Edits to a nanobody against a Bacteroidota helix-turn-helix protein

The target is a helix-turn-helix domain-containing protein from Bacteroidota, possibly represented here by a single domain. The site considered spans parts of its helices, strands and loops.

Target sequence: MANKIDFGSSVFNELLERLAEDERLLLTHMGLVAALLYYHHNDREKKGYFRGSRSKLMRISRIKSIATYHKCLSDLVSYGYVEYQPSWHPSLGSRFRLAPLS

Starting nanobody (VHH) sequence: QVQLQESGGGLVQPGGSLRLSCIASGRISGIDLMGWFRQVPGKERTFVSGIIVETGLTYYVNSVKGRFTISRDRAKNTVYLQMNSLKPEDTAVYYCAAMDEDRGKVYWGQGTQVTVSS

Here is the predicted structure of the unmutated complex.
């Protein structure tokens, strides 16, 4: 059974430490981080980008409203945890990158 | 199912200003992005500016940064493009666009002409 979390553990540990110390984060932010980490594991890590849809991220994070989803995402972007690149191509979807901790 | 209606285009001298408006109607609750593209005859539409509907985060093509400002009035479902310091190379048909990421659809307005000439 492969180690599900031990993927470049120094980067992941730095993320966890920042999350644990950041008192601005609420339960909804932590849920969205968990959803983003889930898709990070399931995508190719070319340049660190991965794809996720709003509906799938909302389902995994348990965020029930689109407004709350976008507020949480905006916060995570402004706090420096995630890069979000919306797409204008119907077939491409948005790309995310968990920000490099260094 | 989403309708977009632009207004505010016109003829203006170099250095002038225009304010474009785009009113969205229909099934707008699923729209993630709204923005503006422009098209010169014989060329493809190109991105100008966009705004994430719920967060207000904005994006611009480099050639318009500092001159153009996108904004949104949530209550009116309207997106604006304030265009300052206009140049002849800004001459184009400007299209409002709305993207529903989950449905994979981009909705377009019919366009409004902006002409910058001395």
């Amino acid at each position: 059974m492969a180690n599900k979390i031990d993927f470049g553990s120094s980067v992941f540990n730095e993320l966890l430490e920042r999350l644990a110390e950041d008192e601005r984060l609420l339960l909804t932010h932590m849920g969205l981080v968990a959803a983003l980490l889930y898709y990070h594991h399931n995508d190719r890590e070319k340049k660190g980008y991965f794809r996720g849809s709003r509906s799938k991220l909302m389902r995994i994070s348990r965020i029930k409203s689109i407004a709350t989803y976008h507020k949480c995402l905006s916060d995570l972007v402004s706090y420096g945890y995630v890069e979000y690149q919306p797409s204008w191509h119907p077939s491409l979807g948005s790309r995310f990158r968990l920000a490099p901790l260094s | 199912q989403v309708q977009l209606q632009e207004s505010g285009g016109g003829l203006v001298q170099p250095g002038g200003s225009l304010r474009l408006s785009c009113i969205a109607s229909g099934r707008i609750s699923g729209i993630d992005l709204m923005g503006w593209f422009r098209q010169v005859p014989g060329k493809e539409r190109t991105f100008v500016s966009g705004i994430i509907v719920e967060t207000g985060l904005t994006y611009y093509v480099n050639s318009v940064k500092g001159r153009f400002t996108i904004s949104r009035d949530r209550a009116k479902n309207t997106v604006y493009l304030q265009m300052n310091s206009l140049k002849p190379e800004d001459t184009a048909v400007y299209y409002c666009a709305a993207m529903d990421e989950d449905r994979g659809k981009v909705y377009w307005g019919q366009g409004t002409q902006v002409t910058v000439s001395s």

Numbering runs sequentially along each chain and follows no antibody scheme. The binder's three complementarity-determining loops are CDR1, CDR2 and CDR3. Each mutant is made from, and compared with, the best design so far, called the parent. Every structure and outcome reflects a computed view of the interface, not a laboratory measurement.

The first mutant combines E54Y in CDR2 with D100Q in CDR3 and is predicted to improve binding. The starting nanobody cannot be placed reliably on the target, whereas the mutant rests its Tyr54 against target Ile66, Ala67 and His70. Binder Gln100 makes no consistent contact. Either the added packing or the removal of negative charge could contribute, and both edits pass into the new parent.

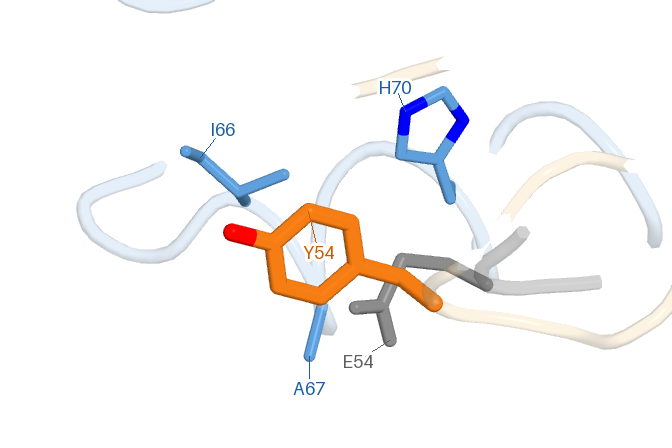
E54Y beside target Ile66, Ala67 and His70, with the old side chain gray, the new one orange and target residues blue. Only one of the repeated predictions is pictured each time, with dashes for its possible hydrogen bonds; only those that persist from model to model count as bonds in the text.

Pairing I52F in CDR2 with G104H in CDR3 weakens the modelled interaction. The parent's Ile52 lies against target His70 and Tyr84, while its Gly104 only grazes target Pro90. The mutant's placement is uncertain. A phenyl ring may be too bulky at position 52, but the two edits cannot be separated.

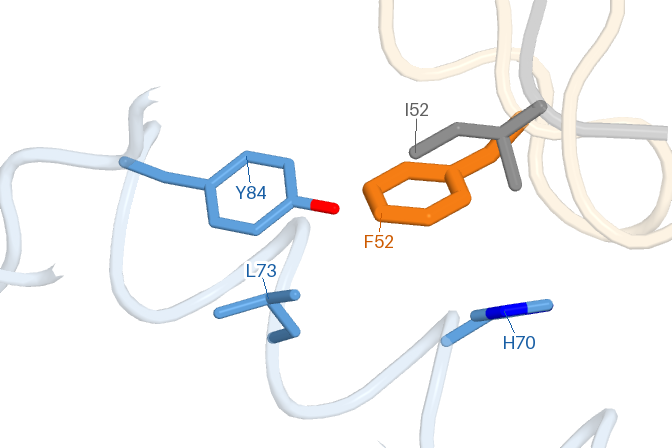
I52F with target His70, Leu73 and Tyr84.

L33D in CDR1 and M99L in CDR3 are together expected to hurt, and no dependable arrangement emerges. In the parent, Leu33 covers target Pro86 and Trp88, and Met99 also meets that tryptophan. Burying a carboxylate against these rings would cost it hydration, which makes the aspartate a plausible cause.

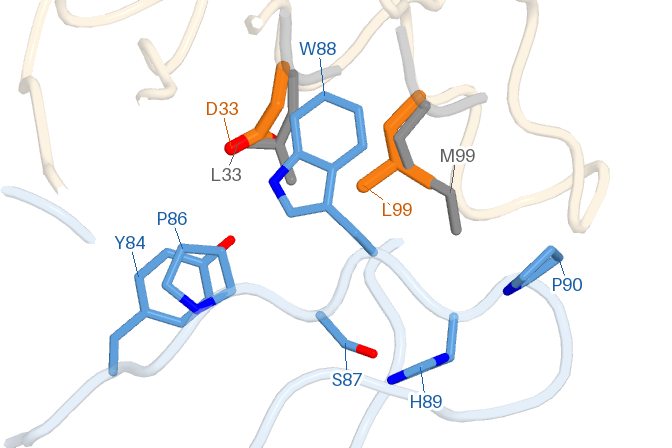
L33D and M99L near target Pro86, Ser87, Trp88 and Pro90.

The CDR1 pair D32K and L33P is predicted to impair binding severely. The parent's Asp32 forms a salt bridge with target Arg54 and a hydrogen bond to target His70, but the mutant finds no convincing position. Lysine would bring like charges together, while proline could distort the loop and give up the leucine's packing.

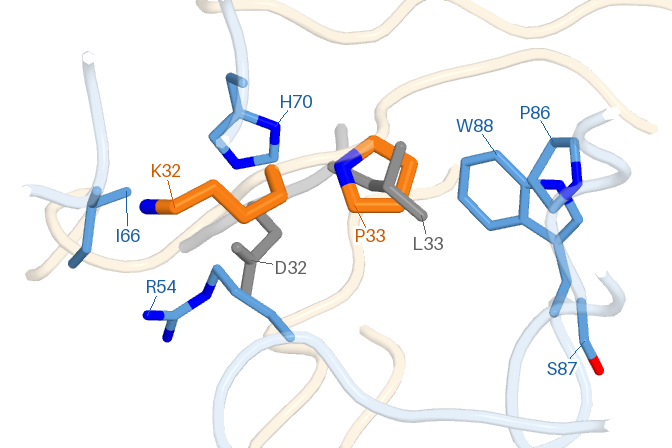
D32K and L33P with target Arg54, His70, Pro86 and Trp88.

With T55N alone, in CDR2, the modelled interaction gets weaker. Binder Thr55 leans on target His70, and the asparagine mutant cannot be docked with confidence. Threonine's compact, partly nonpolar side chain may suit this helix surface better than an amide does.

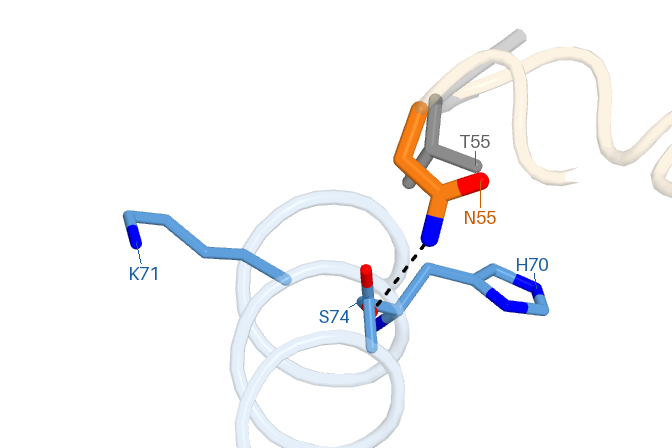
T55N beside target His70, Lys71 and Ser74.

M99L by itself leaves predicted binding about the same, so the parent is retained. The leucine keeps methionine's contact with target Trp88 and also reaches target Pro90. This neutral result points to L33D as the damaging half of the earlier pair.

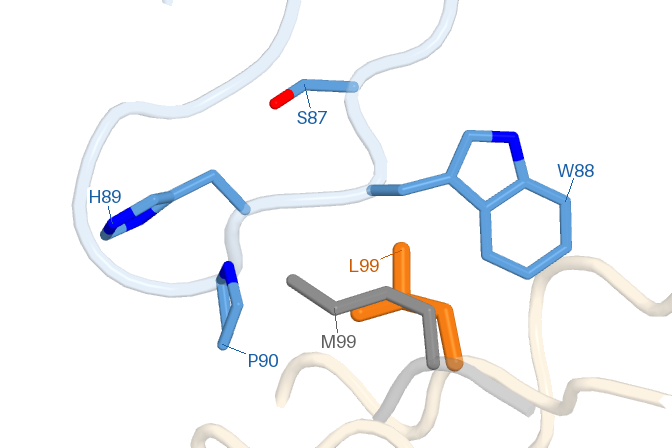
M99L with target Ser87, Trp88, His89 and Pro90.

G104K in CDR3 is expected to help and is carried forward. Like the glycine before it, the lysine only brushes target Pro90, so the contacts do not explain the gain.

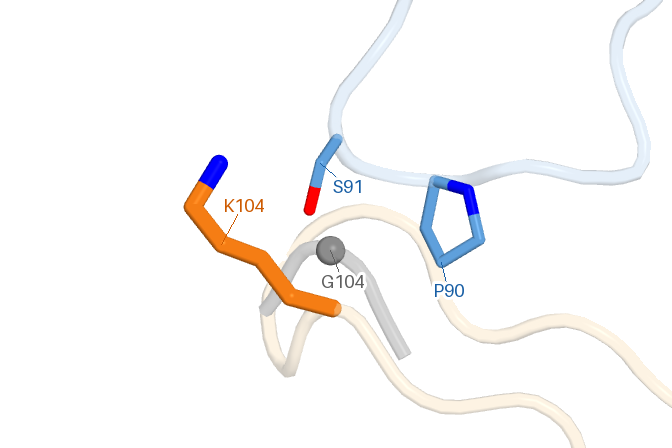
G104K near target Pro90 and Ser91.

Y54A in CDR2 strengthens the modelled interaction and gives the next parent. Alanine keeps the contact with target His70 but gives up those with Ile66 and Ala67. Elsewhere, the backbone of binder Gly30 gains a hydrogen bond to target Arg54, and binder Leu33 and Ile52 reach target Ser87 and Pro86, respectively. Binder Asp32 keeps its salt bridge but no longer packs against the arginine, and both it and binder Thr55 lose their contacts with target His70. The smaller side chain seems to let the nanobody settle differently, which suggests that the tyrosine's broader contact is dispensable.

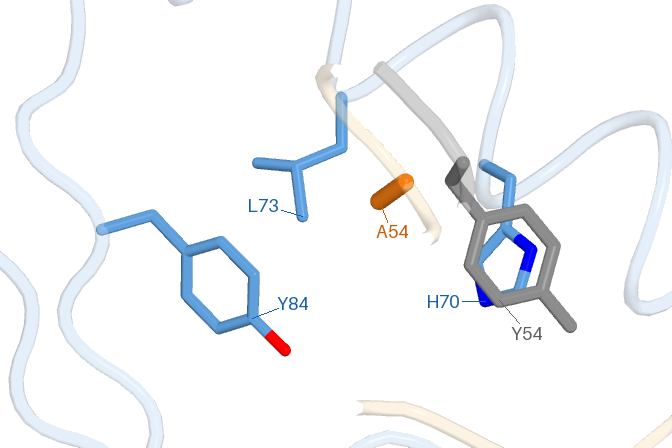
Y54A with target His70, Leu73 and Tyr84, the old binder superimposed on the new pose.

Combining D32V and M34V in CDR1 is expected to hurt greatly. Binder residue 32 exchanges its salt bridge with target Arg54 for packing against target Pro86, while residue 34 stays at the fringe of target Trp88. Binder Glu101 and Val106 also lose their packing against target Gly93 and Trp88, respectively. The missing charge pair is the likeliest cause, although neither edit is tested alone.

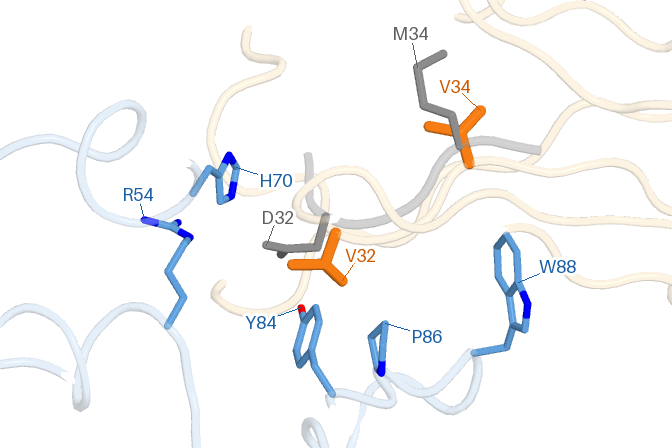
D32V and M34V near target Arg54, Pro86 and Trp88.

When D32N accompanies L33A in the same loop, the modelled interaction gets much weaker, and the complex has no reliable geometry. Asparagine resembles aspartate in shape but lacks the charge that pairs with target Arg54. Alanine offers little of the surface that leucine lays across target Pro86, Ser87 and Trp88. Either loss could account for the result.

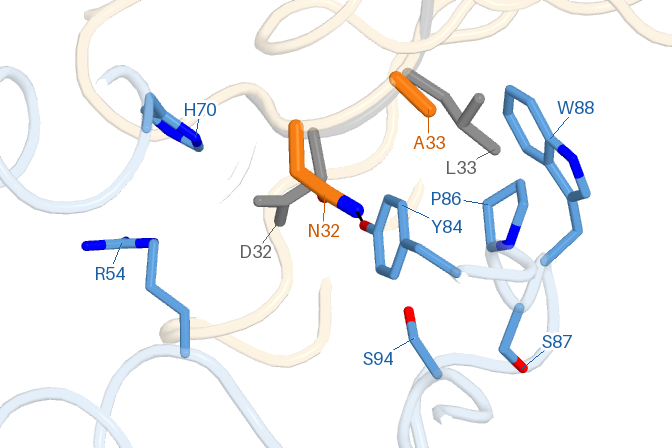
D32N and L33A with target Arg54, Pro86, Ser87 and Trp88.

M99L, made again on the current parent, is predicted to impair binding. Binder Met99 now already touches both target Trp88 and Pro90, so leucine adds no partner, and binder Leu33 loses its contact with target Ser87. The flexible methionine may fit the adjusted interface better than a branched side chain. An edit that is neutral in one parent need not be neutral in another.

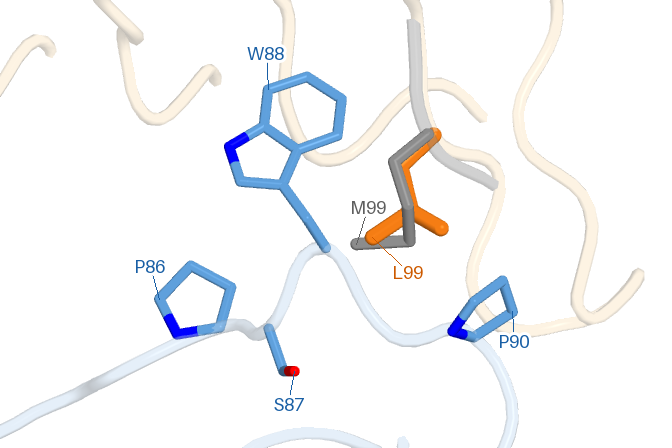
M99L beside target Pro86, Ser87, Trp88 and Pro90.

S29F in CDR1 with Y59W in CDR2 yields a weaker modelled interaction. Binder Ser29 skims target Ile66 and His70, whereas phenylalanine finds no lasting partner. Binder Trp59 lies against target Tyr84 and Pro86 but forfeits the tyrosine's hydrogen bond to target Trp88. Contacts with target His70 grow, while others disappear, including the bond from binder Gly30 to target Arg54. The new packing apparently fails to repay these losses.

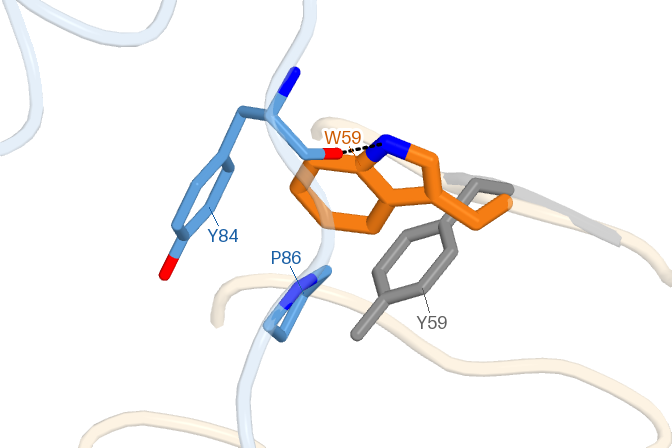
Y59W with target Tyr84 and Pro86, the old binder overlaid on the new pose.

The single CDR3 edit D102N is expected to hurt. The salt bridge from binder Asp102 to target Arg54 fades to a marginal touch, and binder Glu101 no longer rests on target Gly93. Because the size of the side chain hardly changes, this is the most direct sign that negative charge matters beside the arginine.

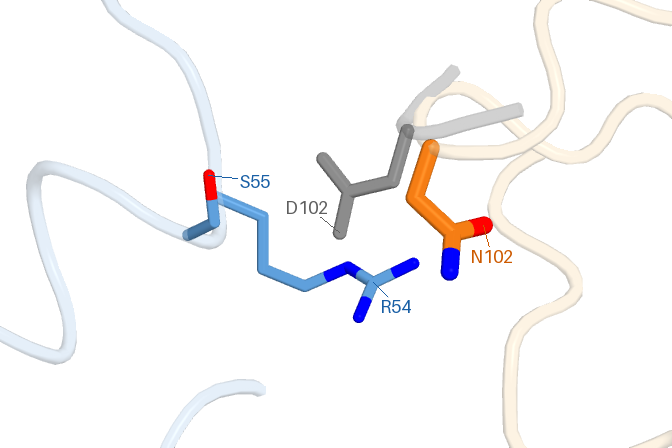
D102N beside target Arg54 and Ser55.

Together, L57D in CDR2 and E101D in CDR3 are predicted to impair binding. Binder residue 57 loses its faint contact with target Val77. The parent's Glu101 lies on target Gly93 and hydrogen-bonds to target Ser94, but the shorter aspartate bonds to target Ser55 instead. The nanobody shifts, gaining contacts at target Arg54 and His70 while shedding some at Ser87, Trp88 and Pro90. Glutamate's reach may therefore matter, though L57D could share the responsibility.

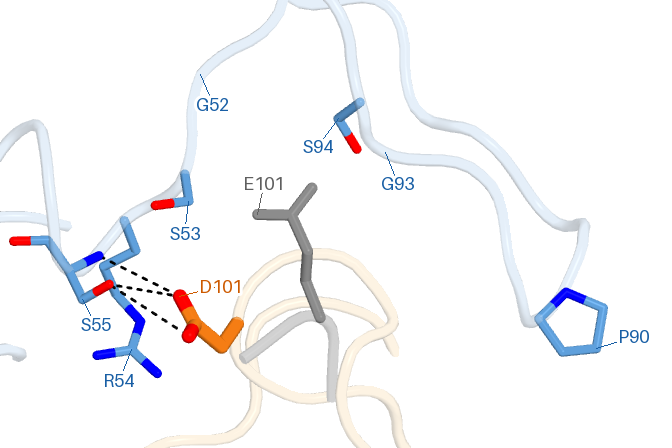
E101D with target Arg54, Ser55, Gly93 and Ser94.

With G30D in CDR1, the modelled interaction is essentially unchanged, and the edit is not kept. The hydrogen bond to target Arg54 survives, presumably because it comes from the backbone. Binder Thr55 picks up a contact with target Ser74 without evident benefit.

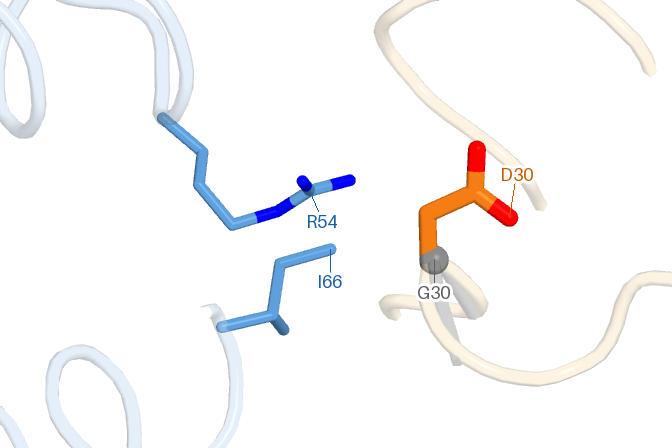
G30D near target Arg54 and Ile66.

M34V in CDR1 and V106I in CDR3 are jointly predicted to improve binding, and both are retained. Binder residue 34 still only skirts target Trp88, and Ile106 meets target Trp88 and Pro90 as valine does. Binder Lys104 now packs against that proline, and binder Thr55 against target Ser74. Isoleucine's extra carbon may fill the space more snugly, but its effect is not isolated. The tolerance of M34V here supports the inference that D32V drives the earlier loss.

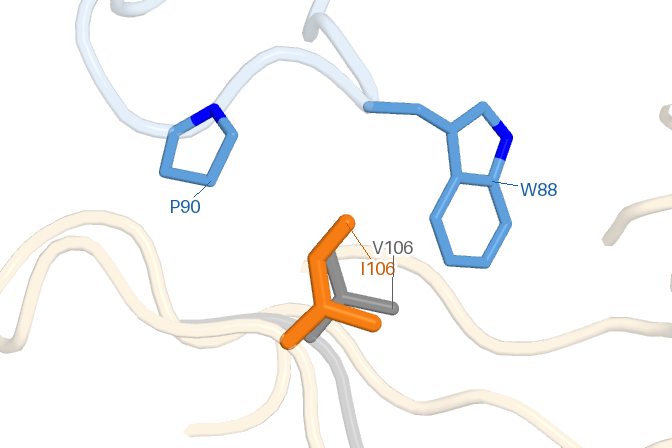
V106I with target Trp88 and Pro90.

L33F in CDR1 combined with A54S in CDR2 makes the modelled interaction far weaker, leaving no trustworthy placement. Phenylalanine may crowd the target's Pro86 to Trp88 stretch where leucine fits, and serine adds a hydroxyl where alanine's methyl group meets target His70. Their separate effects are unknown.

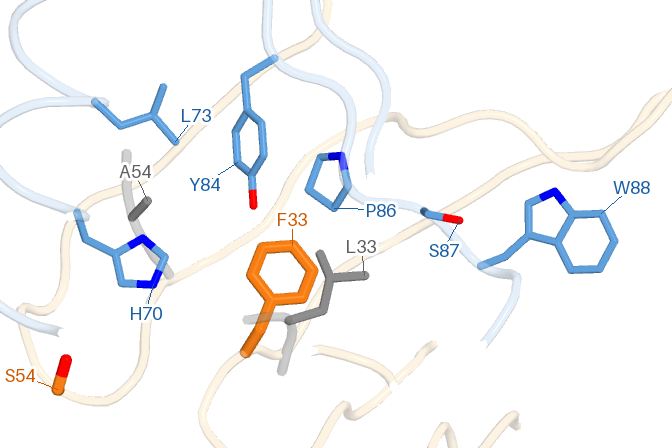
L33F and A54S near target His70, Pro86, Ser87 and Trp88.

The best design overall is the mutant that adds M34V and V106I. It differs from the start by M34V, E54A (by way of tyrosine), D100Q, G104K and V106I. It is predicted to bind far better than the starting nanobody, although confidence in its modelled interface is only moderate.

Final sequence: QVQLQESGGGLVQPGGSLRLSCIASGRISGIDLVGWFRQVPGKERTFVSGIIVATGLTYYVNSVKGRFTISRDRAKNTVYLQMNSLKPEDTAVYYCAAMQEDRKKIYWGQGTQVTVSS

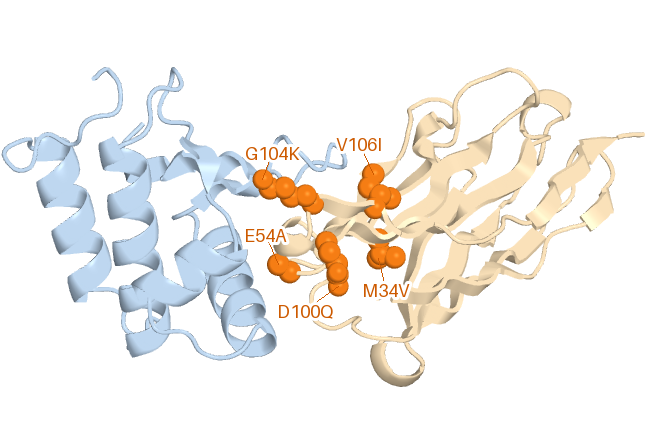
The whole final complex, with the target pale blue, the binder pale orange and side chains that differ from the start as orange spheres.

The predictions favor a binder that surrounds the target's Pro86 to Pro90 loop with nonpolar side chains. Binder Leu33, Ala97, Met99 and Ile106, with framework Phe37 and Phe47, gather around target Trp88, to which binder Tyr59 hydrogen-bonds. Binder Met99, Lys104 and Ile106 cover target Pro90. They also favor acidic side chains at binder positions 32 and 102 to pair with target Arg54, supported by the backbone of binder Gly30 and by a glutamate at 101 long enough to reach target Ser94. In CDR2, modest side chains are preferred: Ile52 against target Tyr84 and Pro86, Val53 and Ala54 against target His70, and Thr55 against target Ser74 and Val77.

The same predictions argue against removing either charge that faces target Arg54, replacing binder Leu33, or putting asparagine at position 55. Shortening binder Glu101 and adding aromatic bulk at positions 52, 54 or 59 also appear unfavorable. Among these cautions, those for positions 54, 55 and 102 rest on single edits, while the others are inferred from pairs and are less certain.